The target is a DUF6894 domain-containing protein from an Alphaproteobacteria bacterium: MARYFFNLRSPDKFIPDTEGQEFANLVAAKEDGLIAVREILSELVKSGGVIDTSALEITDASGTVRATIPLRQALRFSAE

The binder is a nanobody, numbered sequentially along its chain, and starts as: QVQLQESGGGLVQPGGSLRLSCAASGDNEYFFYMGWYRQAPGHQRELVAVKRSLGSPRYTESVKGRFTISRDNARKMVYLQMNSLKPEDTAVYYCNALALSTVLGSLDGADYWGQGTQVTVSS

Modelled complex:
């Protein structure tokens, strides 16, 4: 078990996760992180909001970024 | 313009149960986290439980197995079911929410706090 933090970062804003959550490992944290990004995307789509360059940053207890999930990269599109 | 209103606090005997409710008001806000903190006299405010709209809830160790957080996202409500209450659970319980603005522009967010509701567990 290790504690990971889901911070939201945009070019001009940073919204920290001050509490974090225990996960079995980084893979588990990344899987839940993708769910969190999809929640945010769902609300942006519903409200007509902009999907910008914001990302979910997953950090460990030392503050080291272990993974980054950009909002737009969680979207999937058919081939052109 | 988010407001949080708690209810459900009170006096209860050890081993008893209470259910706290918190209603959030506000338009054009997405409540990314909603949860509960508590503060006993002489102690720092501590996390009790927090939950995203989807995903697993998070609890402080001392309440696991006894407390259950749940949300009604459509009604913008968060609940805390407190079972097997102990005297050390005595505190003012605060509703907390991280609201994200989803209108035009970059994602923006702010924490909001309720006024608190007293929970007293006495023998």
């Amino acid at each position: 078990m290790a504690r990971y933090f889901f911070n939201l970062r945009s070019p001009d804003k940073f919204i920290p996760d001050t509490e974090g959550q225990e996960f079995a490992n980084l893979v588990a944290a990344k899987e839940d992180g993708l769910i969190a990004v999809r929640e945010i995307l769902s609300e942006l789509v519903k409200s007509g909001g902009v999907i910008d360059t914001s990302a979910l940053e997953i950090t460990d207890a030392s503050g080291t970024v272990r993974a980054t999930i950009p909002l737009r990269q969680a979207l999937r599109f058919s081939a052109e | 313009q988010v407001q949080l209103q708690e209810s459900g606090g009170g006096l209860v005997q050890p081993g008893g149960s209470l259910r706290l409710s918190c209603a959030a008001s506000g338009d054009n806000e997405y409540f990314f986290y909603m949860g509960w903190y508590r503060q006993a006299p002489g102690h720092q405010r501590e996390l009790v439980a927090v939950k995203r709209s989807l995903g697993s809830p998070r609890y402080t160790e001392s309440v696991k197995g006894r407390f259950t957080i749940s949300r009604d996202n459509a009604r913008k409500m968060v609940y805390l079911q407190m079972n097997s209450l102990k005297p050390e659970d005595t505190a003012v319980y605060y509703c907390n929410a991280l609201a994200l603005s989803t209108v035009l522009g970059s994602l923006d967010g702010a924490d909001y706090w309720g006024q608190g509701t007293q929970v007293t567990v006495s023998s």

The site combines a helical face, where the target's acidic D32, E39 and E43 lie beside nonpolar A36, I40 and L44, with neighbouring strands and loops. The binder's CDR1 and CDR2 meet the helix, while CDR3 spans helix and strands. Every structure here is computed, and every verdict on binding comes from a prediction rather than a measurement. Each binder mutant is compared with the parent sequence, the best design so far.

Would S106Y/D111T make the binder better? Probably, yes, by the prediction. In CDR3, S106 hydrogen-bonds to target D12, whereas the larger tyrosine rests against target V50 and D52, and neighbouring G105 gains a backbone hydrogen bond to that valine. Position 111 has no steady contact either way, so the tyrosine is the likelier contributor, though it is not tested alone. Both substitutions carry forward.

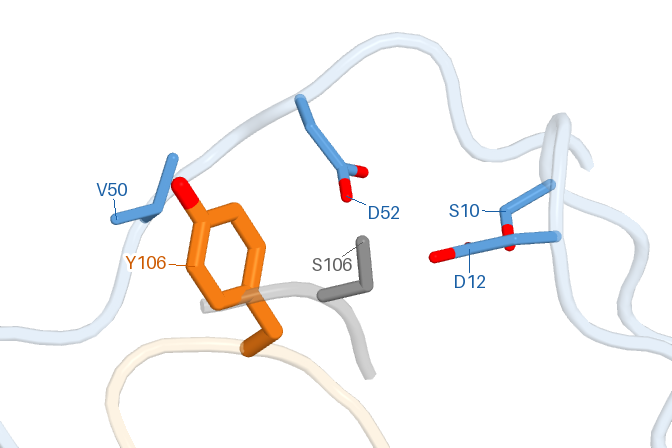
S106Y, with the old side chain gray, the new one orange, and target S10, D12, V50 and D52 blue. In every panel, a dashed line is a polar contact in that particular model; only those that persist from model to model count as bonds in the text.

Hypothetically, would R52F make this binder worse or better? Worse, as modelled. R52 in CDR2 forms salt bridges with target D32 and E39 and touches A36. Phenylalanine lies against target F6 and Q21 instead, which apparently cannot repay the lost charge pairing.

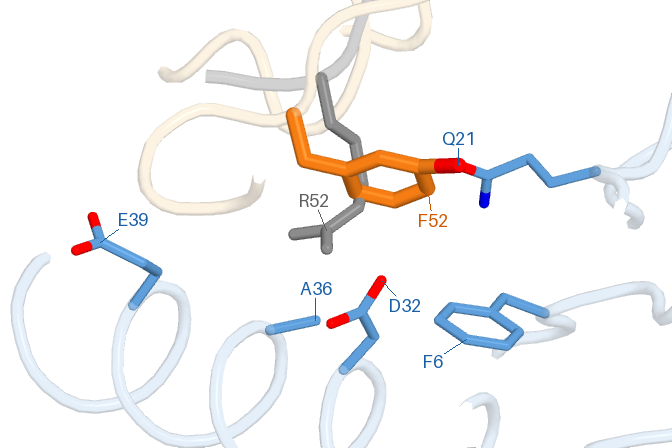
R52F among target F6, Q21, D32, A36 and E39.

Is Y106A/L107W an upgrade over the parent sequence? No, it is a large predicted downgrade. In the parent, these CDR3 residues cover target V50, D52 and I40. The mutant cannot be placed reliably, so lost packing at 106 and crowding at 107 are only guesses.

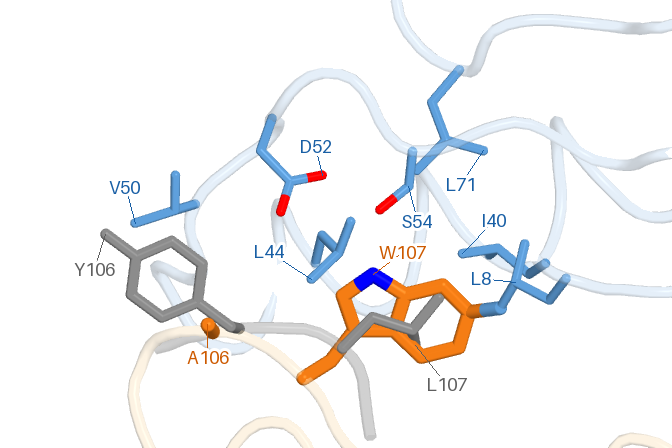
Y106A/L107W near target L8, I40, L44, V50 and D52.

Does Y30V/Y106F push the predicted affinity up or down? Down. In CDR1, valine still touches target E43 but lacks the tyrosine's hydrogen bond to E39. F106 only grazes target K13 and D52, giving up the packing against V50. Both positions lose a hydroxyl, and either change could be responsible.

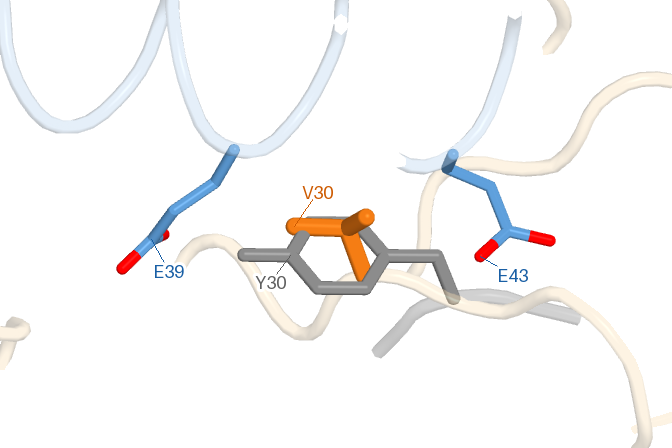
Y30V beside target E39 and E43.

Would G109S improve the binder? Probably not; the prediction looks worse. This CDR3 glycine just brushes target I15, and serine presses closer. Elsewhere, binder Y37, L100 and D108 lose their packing against target E19, L8 and K13, respectively, suggesting that even a small side chain here shifts the fit.

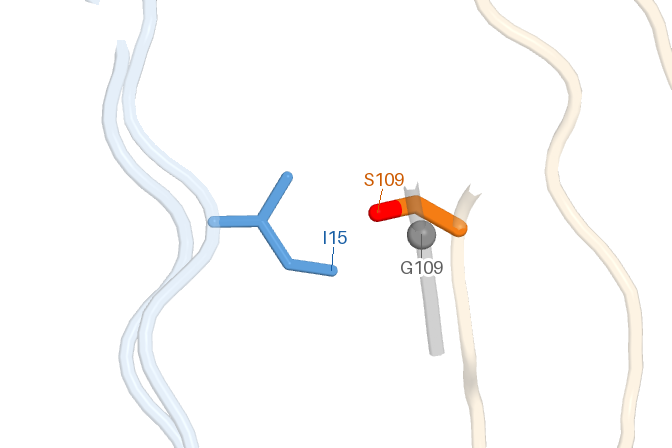
G109S next to target I15.

Would R52E/L107W be expected to weaken binding or strengthen it? Weaken it, greatly. No dependable complex emerges. Glutamate puts a negative charge where arginine pairs with target D32 and E39, so repulsion is plausible, but tryptophan may also be too bulky for the leucine's place against target I40.

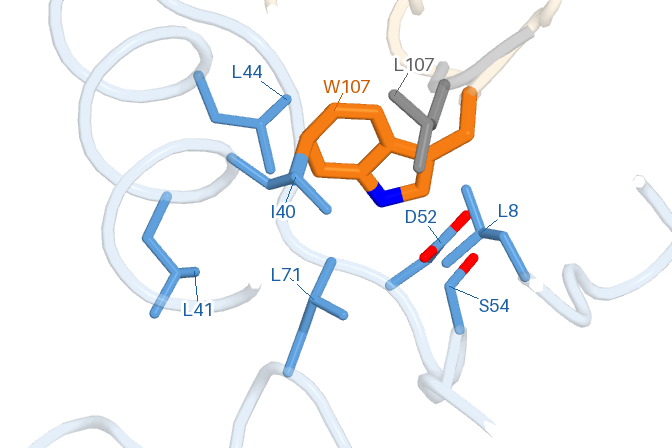
L107W among target L8, I40, L44 and L71.

Is S56R/S101Y a step up from the parent sequence? Yes, it is a computed upgrade. S56 in CDR2 skims target Q21, while R56 holds no steady contact, and neither serine nor tyrosine holds one at CDR3 position 101. The contacts do not explain the gain. Both substitutions join the parent sequence.

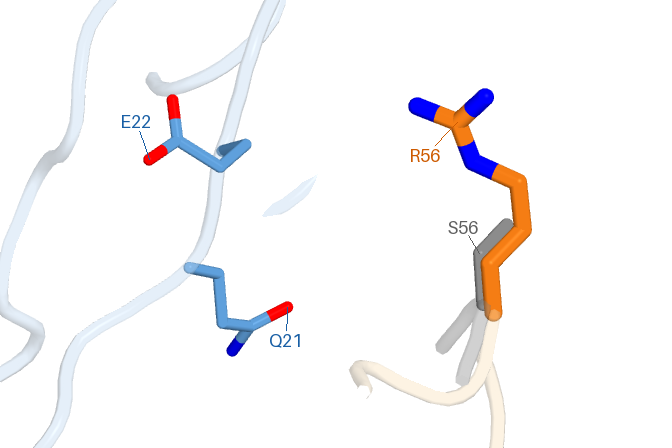
S56R near target Q21 and E22.

Which way does L98I/D108E move the modelled affinity? Down. Position 98 in CDR3 stays in marginal contact with target I15, now also brushing P16. E108 still lies against target K13 but loses the salt bridge that aspartate makes. The longer side chain may misplace its charge, although the two substitutions are not separated.

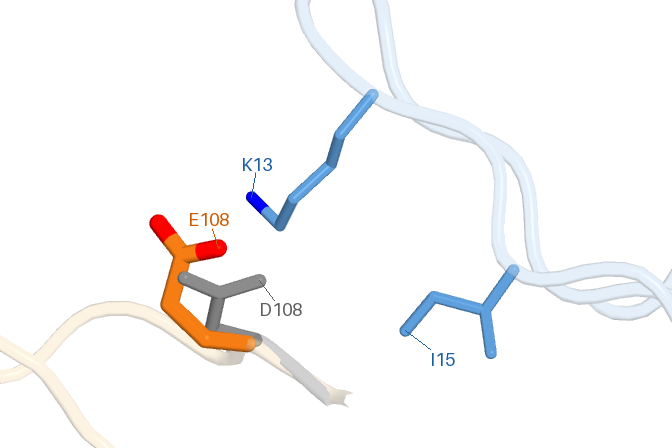
D108E beside target K13 and I15.

Would R52L/G109R make a better binder? Probably not; it is predicted to be far worse. The model finds no convincing arrangement. Leucine cannot form salt bridges with target D32 and E39, and arginine adds considerable bulk beside target I15, so both substitutions are suspects.

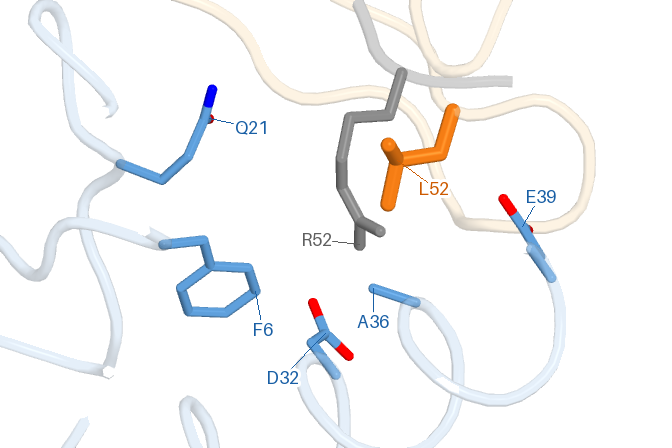
R52L with target F6, Q21, D32, A36 and E39.

Suppose we make Y30S: is predicted binding worse or better? Much worse. Serine touches and hydrogen-bonds to target E43, but the bond to E39 is gone, and binder L100 loses target L8 and I40. New contacts from binder S53, R58 and L107 do not compensate. The tyrosine's reach may help seat the binder along the helix.

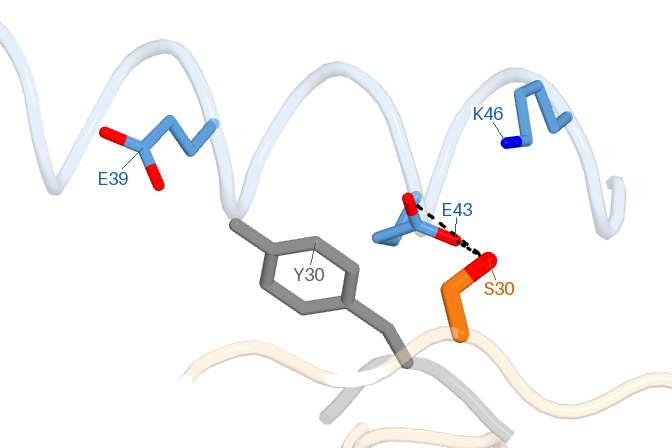
Y30S beside target E39, E43 and K46.

Does R52S/L107I count as an upgrade? No, it is a steep downgrade in the model. S52 trades two salt bridges for a hydrogen bond to target Q21. Position 107, which in the present parent rests on target L44, moves to L8 and I40, while binder F32 loses target I40. The missing charge is a likely cause, given R52F, though isoleucine may contribute.

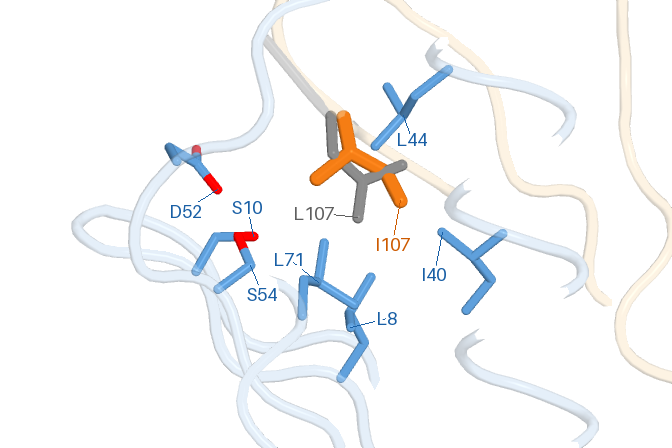
L107I among target L8, I40, L44 and L71.

Would you expect Y30R/Y106W to send affinity up or down? Sharply down, the prediction says. The parent's tyrosines engage target E39 and E43 from CDR1, and target V50 and D52 from CDR3. Arginine might seem suited to those glutamates, but without a trustworthy structure we cannot tell what either replacement does.

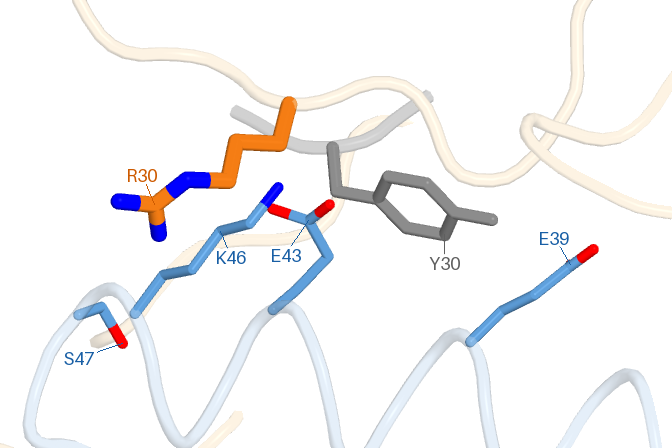
Y30R near target E39, E43, K46 and S47.

Would S53V/R58F help the binder? Probably not; it looks worse in the model. In CDR2, V53 sits more firmly against target E39 than serine does, but binder R52 loses its salt bridge there while gaining contact with target F6. F58 removes a like charge near target R3, yet keeps only E22, dropping the hydrogen bond to G20 and the packing against G20 and Q21. The polar losses seem to outweigh the gains.

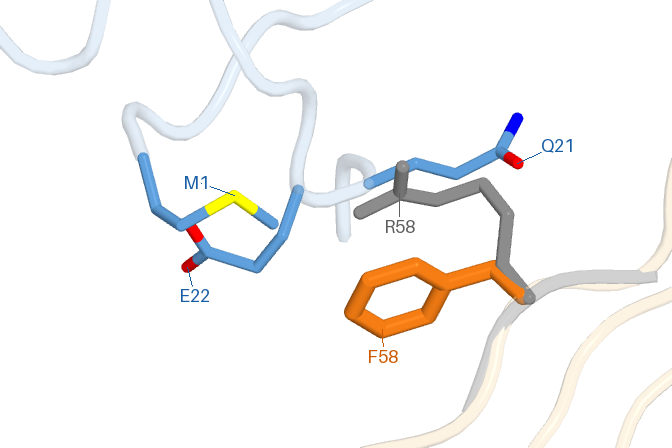
R58F near target M1, Q21 and E22, with the old binder laid onto the new pose.

Would Y106E/L107V leave predicted binding worse or better? Far worse. The binder's placement is too uncertain to read contacts from. Glutamate would replace an aromatic ring with a negative charge beside target D52, and the shorter valine might not reach target L44.

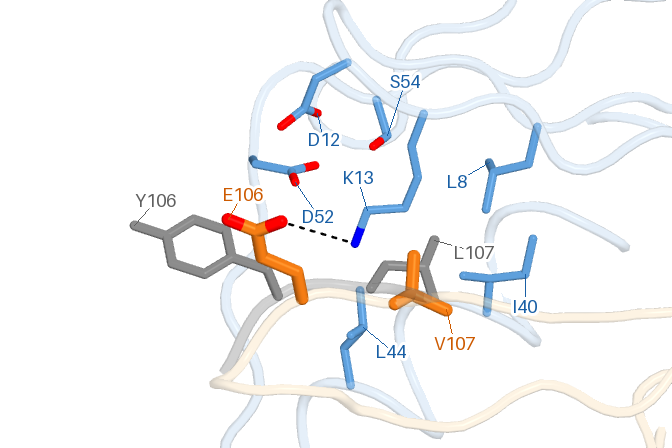
Y106E/L107V near target L8, K13, I40, L44 and D52.

Is G109Y an advance on the parent sequence? No, it is a large predicted setback. Tyrosine leans on target I15, which glycine hardly meets, and binder F32 gains target E39. As with G109S, however, binder L100 loses target L8. The bigger side chain costs more, suggesting that this loop needs glycine's small size or flexibility.

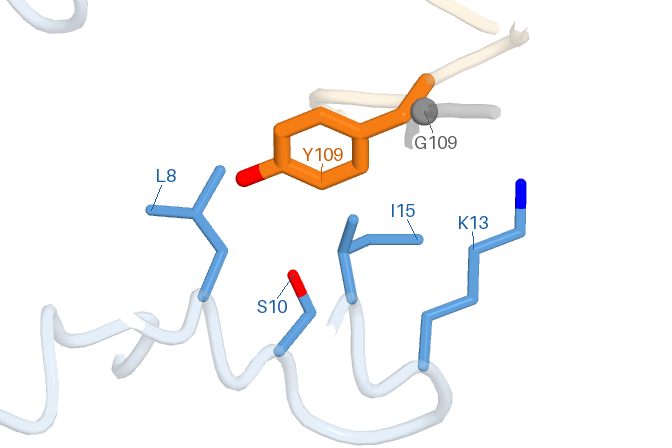
G109Y among target L8, S10, K13 and I15.

Does R52N/R58L raise or lower the computed affinity? It lowers it considerably. N52 merely grazes target Q21, with no salt bridges to D32 or E39. L58 touches target R3 in place of the stretch from G20 to E22. Removing two positive charges probably suits this acidic surface poorly.

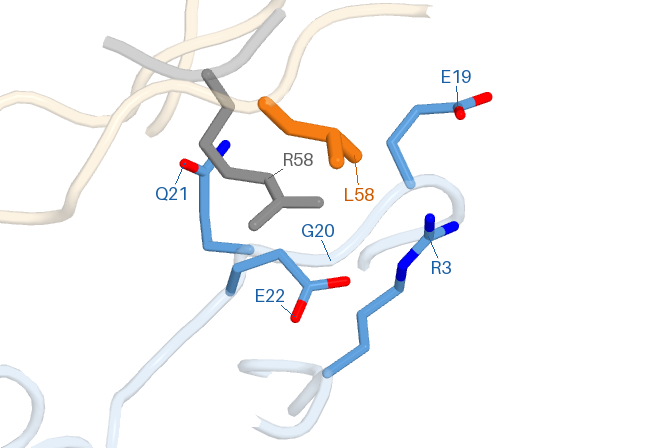
R58L with target R3, E19, G20, Q21 and E22.

Would R52K/Y106W make the binder better? Probably not; it is modelled as worse. Lysine keeps the charge but pairs with target D17 rather than D32 and E39, while W106 retains target V50 and D52. Binder F32 loses target A36 and I40, and target Q21 exchanges packing with binder R58 for a backbone hydrogen bond with R56. Charge alone seems insufficient at 52, though tryptophan may share the blame.

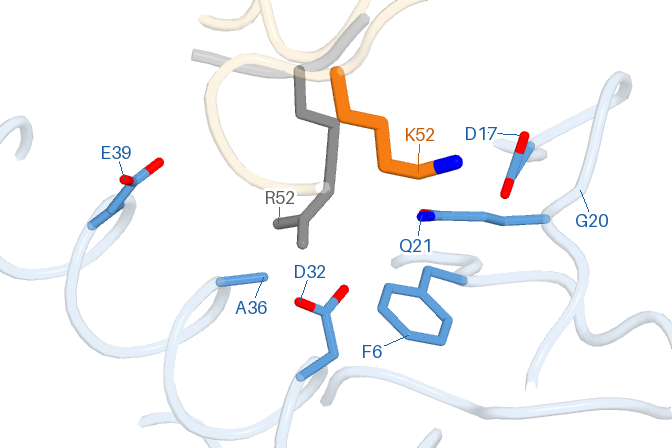
R52K near target D17, Q21, D32, A36 and E39.

Hypothetically, would L54R make binding worse or better? Better, by the prediction. L54 in CDR2 meets target E39 through packing and a backbone hydrogen bond. Arginine forms salt bridges with target D32 and E39 and lies along I35 and E39, plausibly a closer match for this acidic patch. Binder R52 gives up its bridge to target E39 and binder F32 leaves target A36 and I40, but binder Y33 and V50 now touch target E19, with Y33 also hydrogen-bonding to target T18. The substitution is kept.

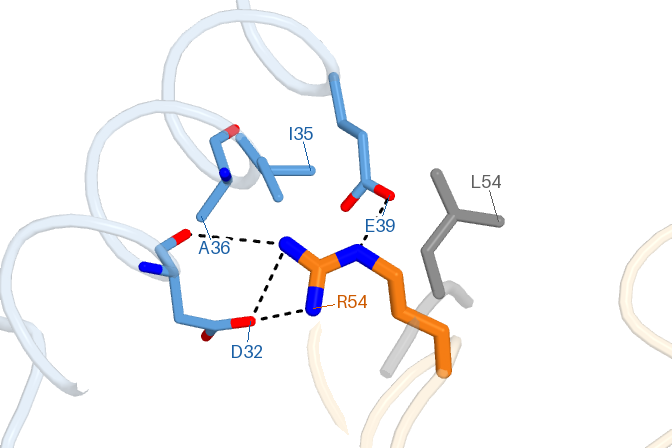
L54R beside target D32, I35, A36 and E39.

The best design overall carries L54R/S56R/S101Y/S106Y/D111T, has a confidently modelled interface, and is predicted to bind far better than the start: QVQLQESGGGLVQPGGSLRLSCAASGDNEYFFYMGWYRQAPGHQRELVAVKRSRGRPRYTESVKGRFTISRDNARKMVYLQMNSLKPEDTAVYYCNALALYTVLGYLDGATYWGQGTQVTVSS

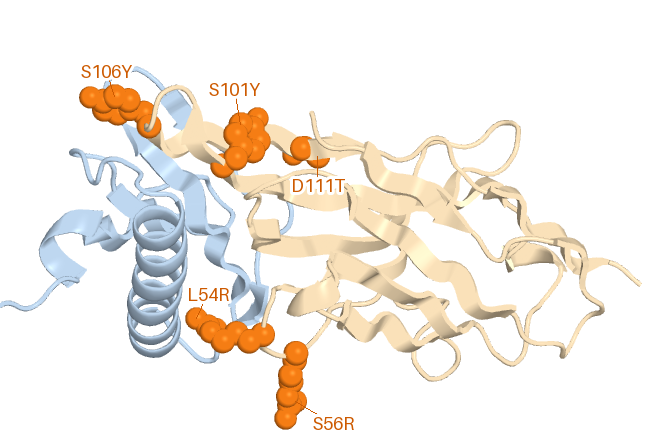
The final complex, with the target pale blue, the binder pale orange, and side chains that differ from the start as orange spheres.

So what does this target want from a binder? The predictions favor arginines at binder positions 52 and 54, facing the acidic patch of target D32 and E39. They favor tyrosine at 30, reaching target E39 and E43, and at 106, against target V50 and D52. In the preferred design, binder L100 and L107 cover the nonpolar patch of target L8, I15, I40 and L44, binder D108 pairs with target K13, and binder Y33, Y37 and R58 gather around target E19, although none of these is tested alone.

The predictions disfavor replacing binder R52, shrinking Y30 or adding a side chain at G109. Paired substitutions also caution against disturbing binder R58, Y106, L107 or D108, even with a close chemical relative. An added local contact is a poor bargain in these models when it costs salt bridges or packing elsewhere and brings too little in return.